The target is human Mucin-6 (MUC6).

Target sequence: GHCSLEGGSFVTTFDARPYRFHGTCTYILLQSPQLPEDGALMAVYDKSGVSHSETSLVAVVYLSRQDKIVISQDEVVTNNGEAKWLPYKTRNITVFRQTSTHLQMATSFGLELVVQLRPIFQAYVTVGPQFRGQTRGLCGNFNGDTTDDFTTSMGIAEGTASLFVDSWRAGNCPAALERETDPCS

Starting binder sequence: GSEELFERAKELIDRAIEAARRGDFEEAKRLLDEAFKLIEEAARRGLDEELIEALRYAAKLVREGIEAGNPKLIRVAKWFLMVVWWEVDRR

In silico complex, binder last:
């Protein structure tokens, strides 16, 4: 399964459903029982221009009971708050520079993350077949059916990306509807 | 409880981040000093060691960002705290 986070907040789910959203928060990309130690993959978005509707990916975070790995657009990689030089290895995770413009996080549990650092900070998530039907978050549920990929954290299938994306916020952030009302007005 | 103490420490760090982003470094440093005191009190009460280390690191990143004039460190601290807070709420 492949999920992508590209350009101006464009997402393509594991079931190949594309959408775009505008937000300045941390969001849950992927949760699954297949991730060890209550693992989750998260994405951080922030303003990328003068308009509040221009947001982009600024960091990707892998979180578990053992690891809190942050890969940021500033090319800083940390684990549990400490900056790390690449290549960086734990028991189950290796983070390394794939090319001059790409970093890769490879894992023993079927998750692979590739981060493009330049020219635009983008991320590509790959999961093995064991994740089929067992994912939640912005990358969808990986069940082969695009009609329910916008399922909220409460289990409700929504017709709009904004309500779906808002339900997957991680932390105290403005809702997408509040951002659409532009604080400058 | 200990949950309230963590919430108060996080709030102080968040306020310090905002003050630093406005350029009010004296206020940011004052808020960080208060946050460190609460973090150490939480440690004495046996709050989750991993959470204590995370709070310490976030506060340290903000202070270092202010001292070095490096807003990237302050942004990283904010994102790190949001992830830690989500982890606590998830449990």

Every structure and binding outcome here comes from computation, not experiment.

What do Tyr57→Trp in the binder's helix 3 and Phe80→Leu in helix 4 do to the starting design?

Result: The variant scores just as poorly as the start. Neither can be placed reliably on the target, so there are no contacts to interpret, and neither substitution is kept.

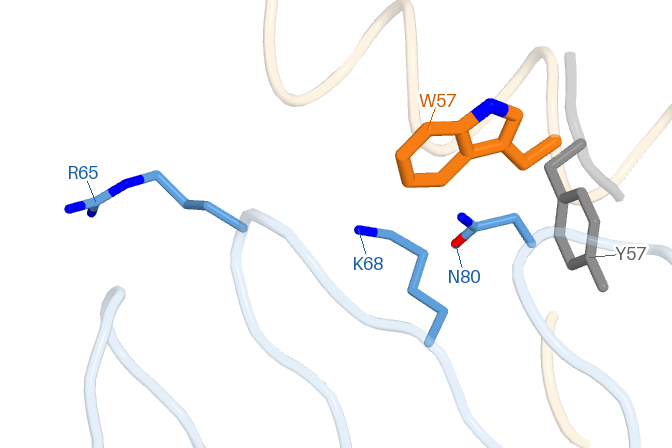
Tyr57→Trp near target Arg65, Lys68 and Asn80, with the old binder laid onto the new pose, the old side chain gray, the new one orange and target residues blue. The close-ups each come from a single predicted structure, whose polar contacts are dashed; only those that persist from model to model count as bonds in the text.

What about Val83→Ile, in helix 4?

Result: Predicted binding stays equally poor. This slightly larger hydrophobic side chain still leaves the binder's placement uncertain, and the starting design stands.

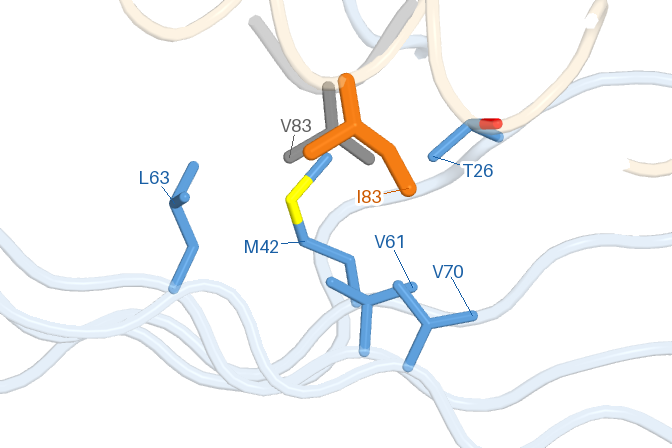
Val83→Ile with target Thr26, Met42, Val61, Leu63 and Val70.

What happens when Phe80→Leu is paired with Val84→Leu, one helical turn away?

Result: Predicted affinity rises sharply, and both substitutions are kept. The binder now has a credible position, with its Leu80 against target Lys68, Val70 and Asn80, while its Leu84 makes no consistent contact. Leucine may fit that patch better than an aromatic ring, but it did not help alongside Trp57, and neither substitution can take sole credit.

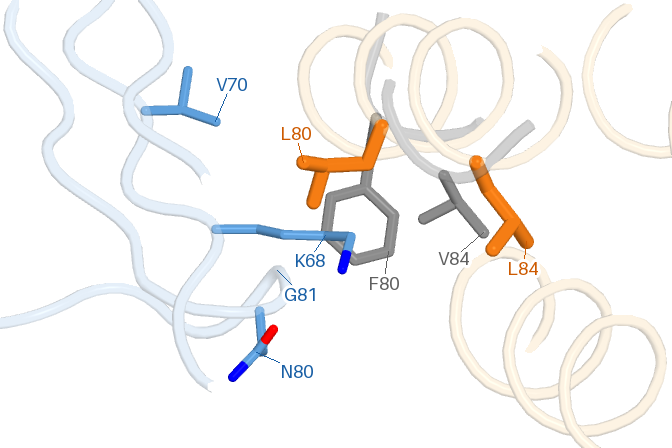
Phe80→Leu and Val84→Leu with target Lys68, Val70, Asn80 and Gly81.

How does this design respond to Ala77→Val in helix 4?

Result: It is predicted to bind more weakly, so alanine stays. Neither residue steadily touches the target, yet binder Tyr57 loses its packing against target Lys68, and binder Trp79 loses target Val70. The bulkier, branched valine may disturb how helix 4 sits.

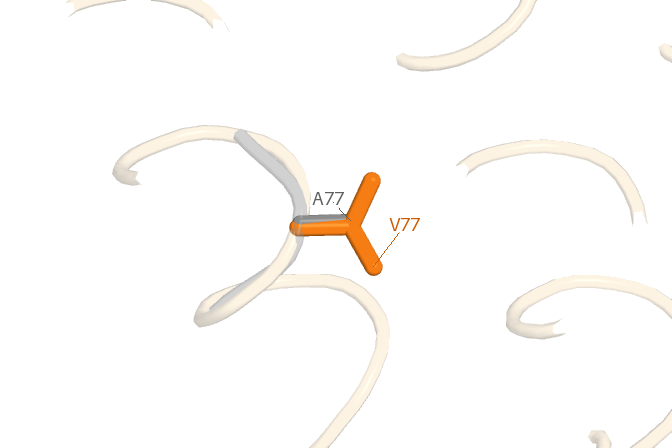
Ala77→Val, with no target residue near enough to draw.

What follows from Met82→Ser and Trp86→Leu, both in helix 4?

Result: The variant scores far below the best design so far and is dropped. Binder Met82 rested against target Cys25, whereas serine hydrogen-bonds to target Thr26. Leu86 retains tryptophan's contacts with target Ile28 and Ala170 and adds Met42. The binder shifts, bringing its Glu50 into a salt bridge with target Arg65 but also near the negative Asp38. Its Tyr57 loses a hydrogen bond to target Asn80, and its Trp79 leaves target Val70 and Ser72. These losses probably outweigh the gains, though either substitution could be responsible.

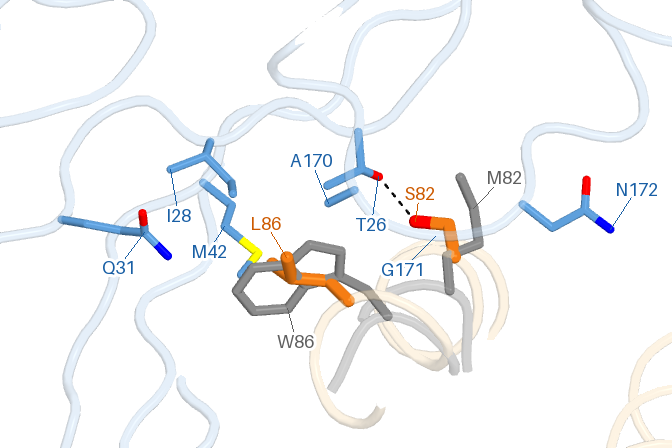
Trp86→Leu and Met82→Ser with target residues including Thr26, Ile28, Met42 and Ala170.

And Met82→Val on its own?

Result: The binder is predicted to bind much more tightly, and Val82 is carried forward. It gives up methionine's contact with target Cys25 and only grazes Thr26, Ala170 and Gly171. Elsewhere, binder Tyr57 gains packing against target Asn80, and binder Glu87 against target Leu63. A compact nonpolar residue here may let the rest of the interface settle.

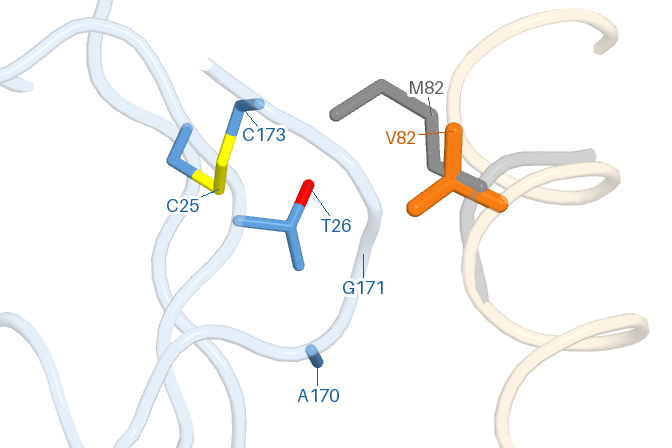
Met82→Val with target Cys25, Thr26, Ala170, Gly171 and Cys173.

What does the polar substitution Leu80→Asn do in helix 4?

Result: Predicted affinity falls steeply, so leucine remains. Instead of lying against target Lys68, Val70 and Asn80, the new side chain touches target Gly81 and hydrogen-bonds to its backbone. The binder moves, and its Tyr57 loses target Lys68 and Asn80. Target Arg179 gains a salt bridge with binder Glu18 but also sits near the positive binder Arg21. The patch around target Val70 seems to need a hydrophobic partner.

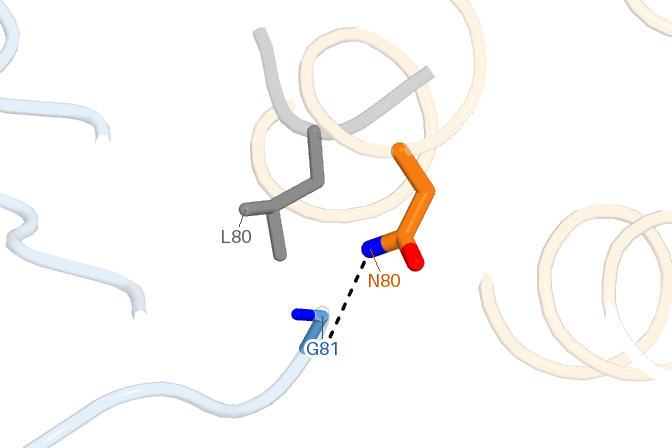
Leu80→Asn beside target Gly81, with the old binder laid onto the new pose.

What is the effect of Gly65→Ala in helix 3 with Lys78→Ala in helix 4?

Result: The predicted effect is roughly neutral, and the pair is not kept. Neither position holds a target contact before or after. Binder Val82, Val83 and Trp86 gain packing against target Ala170, Val61 and Gln31 respectively, while binder Leu80 loses target Asn80. Extra contacts need not mean tighter predicted binding.

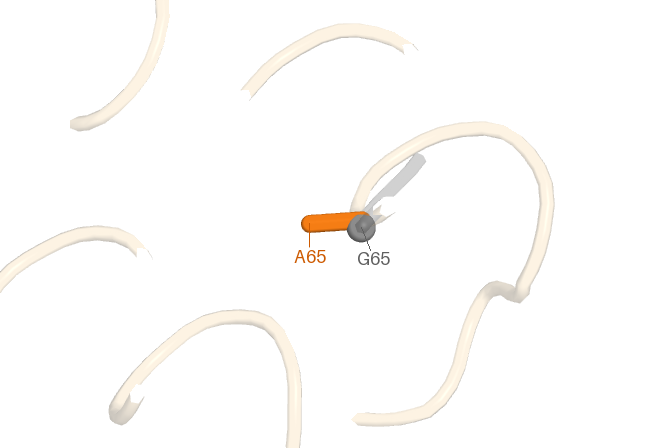
Gly65→Ala, with no target residue within drawing range.

How does the charge reversal Lys37→Glu in helix 2 fare?

Result: Predicted affinity is essentially unchanged, and lysine stays. Neither side chain engages the target, which probably explains the tolerance. Binder Trp86 picks up target Leu63 without evident benefit.

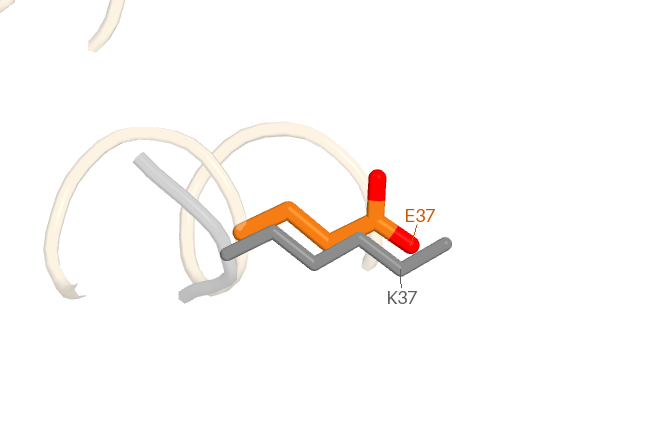
Lys37→Glu, with no target residue close enough to show.

What if Gly65→Ala comes with Lys78→Arg?

Result: This variant scores slightly above the best design so far and replaces it. Neither position makes a steady target contact in either form. Binder Trp86 gains target Leu63, and binder Leu80 loses target Asn80. Since Ala65 with Ala78 was neutral, arginine appears mildly preferable to alanine at 78, but the contacts do not explain why.

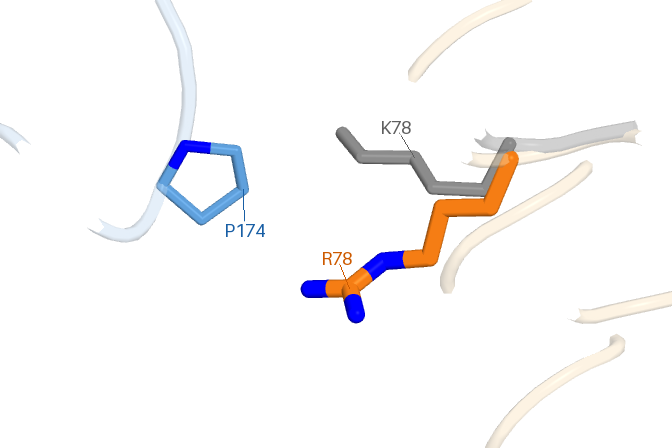
Lys78→Arg with target Pro174.

What comes of combining Ala54→Glu in helix 3 with Ala77→Val and Leu84→Val in helix 4?

Result: The predicted effect is slightly negative, and none is retained. Binder positions 54 and 77 remain out of steady contact. Val84, unlike leucine, meets target Lys68, as binder Val83 now does, but binder Trp79 loses target Val70. That loss also accompanied Ala77→Val alone, making it a plausible contributor.

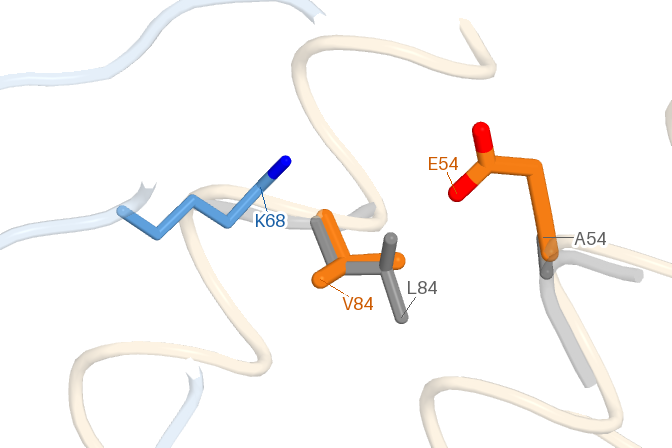
Leu84→Val and Ala54→Glu with target Lys68.

How do Glu64→Tyr in helix 3 and Leu80→Val and Trp86→Tyr in helix 4 act together?

Result: The variant is predicted to bind far more weakly and is discarded. Binder Glu64 lay near the like-charged target Glu82; tyrosine instead packs against target Glu75, Val77, Glu82 and Ala83, hydrogen-bonding to Glu75. However, binder Val80 keeps target Val70 but loses Lys68, and binder Tyr86 touches target Ala170 and Gly171 while giving up Ile28, Met42 and Leu63. The binder repositions, breaking its Tyr57 hydrogen bond to target Asn80 and pulling its Lys72 off target Asp74 and Val76. Reduced hydrophobic coverage is a likely cause, though the substitutions cannot be separated.

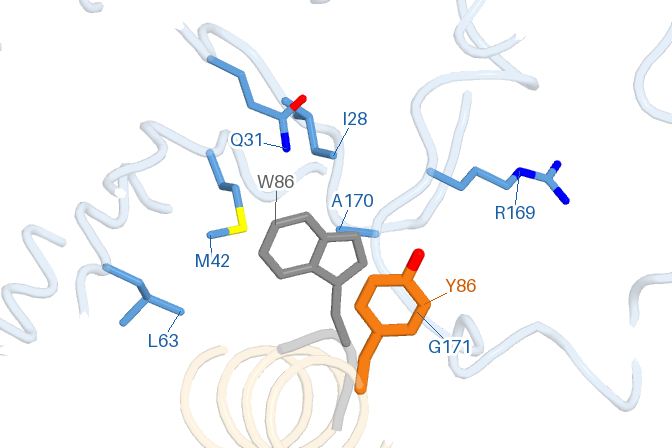
Trp86→Tyr with target residues including Ile28, Met42, Leu63, Ala170 and Gly171.

What happens with Arg75→Asp, in helix 4?

Result: The variant scores about level with the best design so far, and arginine stays. A salt bridge to target Asp74 becomes a meeting of negative charges. Meanwhile binder Arg91 gains a salt bridge with target Asp38, binder Val83 trades target Met42 for Lys68, and binder Tyr57 loses that lysine. Either the original bridge contributes little or the rearrangement offsets its loss.

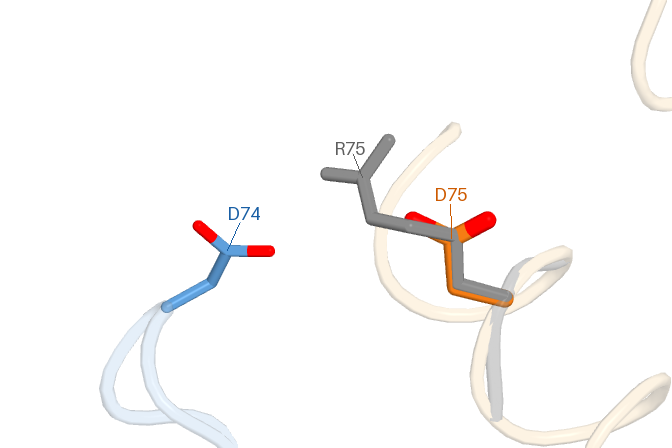
Arg75→Asp beside target Asp74.

What about Ala54→Glu and Ala77→Val together with Val82→Thr?

Result: Predicted affinity falls a long way, and the variant is set aside. Binder positions 54 and 77 still lack steady contacts. Like valine, Thr82 only brushes target Thr26 and Ala170, now also Asn172. Binder Glu18 reaches target Ala176 and the like-charged Glu180, while binder Tyr57 and Trp79 lose packing against target Asn80 and Val70 respectively. The first two substitutions cost little alongside Leu84→Val, which suggests, without proving, that threonine's hydroxyl is unwelcome here.

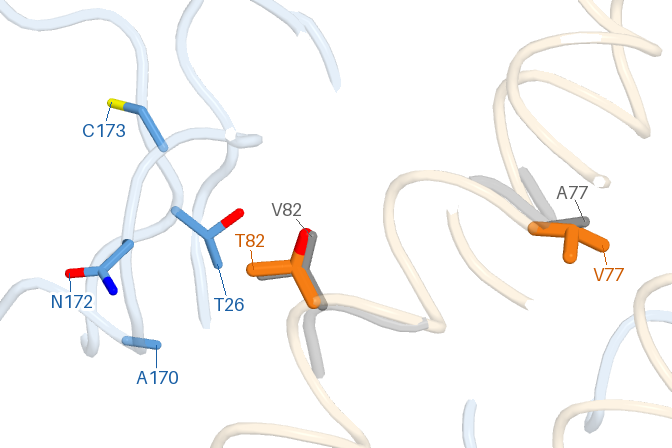
Val82→Thr and Ala77→Val with target Thr26, Ala170, Asn172 and Cys173.

The best design overall carries Gly65→Ala, Lys78→Arg, Phe80→Leu, Met82→Val and Val84→Leu. It is predicted to bind far more tightly than the start, with a confidently modelled interface.

Final binder sequence: GSEELFERAKELIDRAIEAARRGDFEEAKRLLDEAFKLIEEAARRGLDEELIEALRYAAKLVREAIEAGNPKLIRVARWLLVVLWWEVDRR

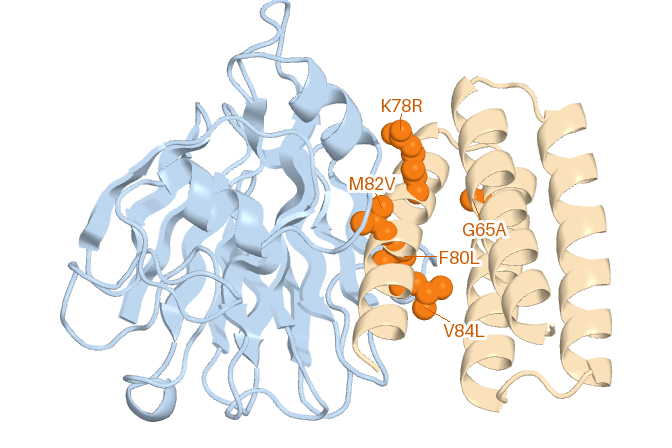
The final complex, with the target pale blue, the binder pale orange and side chains that differ from the start as orange spheres.

What does this target want from a binder?

The predictions favor a hydrophobic face on helix 4 laid across the target's strands. Binder Val76 meets target Val70 and Thr78; the broad ring of Trp79 covers target Val44, Val58, Ala59, Val70 and Ser72; and Leu80 lies against target Lys68 and Val70. Further along, binder Val83 and Trp86 share target Met42 and Leu63, with the tryptophan also reaching Ile28 and Ala170. Binder position 82, at the margin, does best with compact, nonpolar valine.

Around this core, binder Tyr57 supplies both aromatic packing and a hydrogen bond to target Asn80, and binder Lys72 rests against target Asp74 and Val76. Binder Glu87 and Arg75 form salt bridges with target Lys68 and Asp74 respectively, though the latter looks dispensable.

The predictions disfavor asparagine at binder position 80 and valine at 77. Less certainly, since they appear only in combinations, they also argue against a hydroxyl side chain at 82 or a smaller residue at 86. Above all, they favor keeping binder Tyr57 and Trp79 seated: every variant with weaker predicted binding loses a contact made by at least one of them.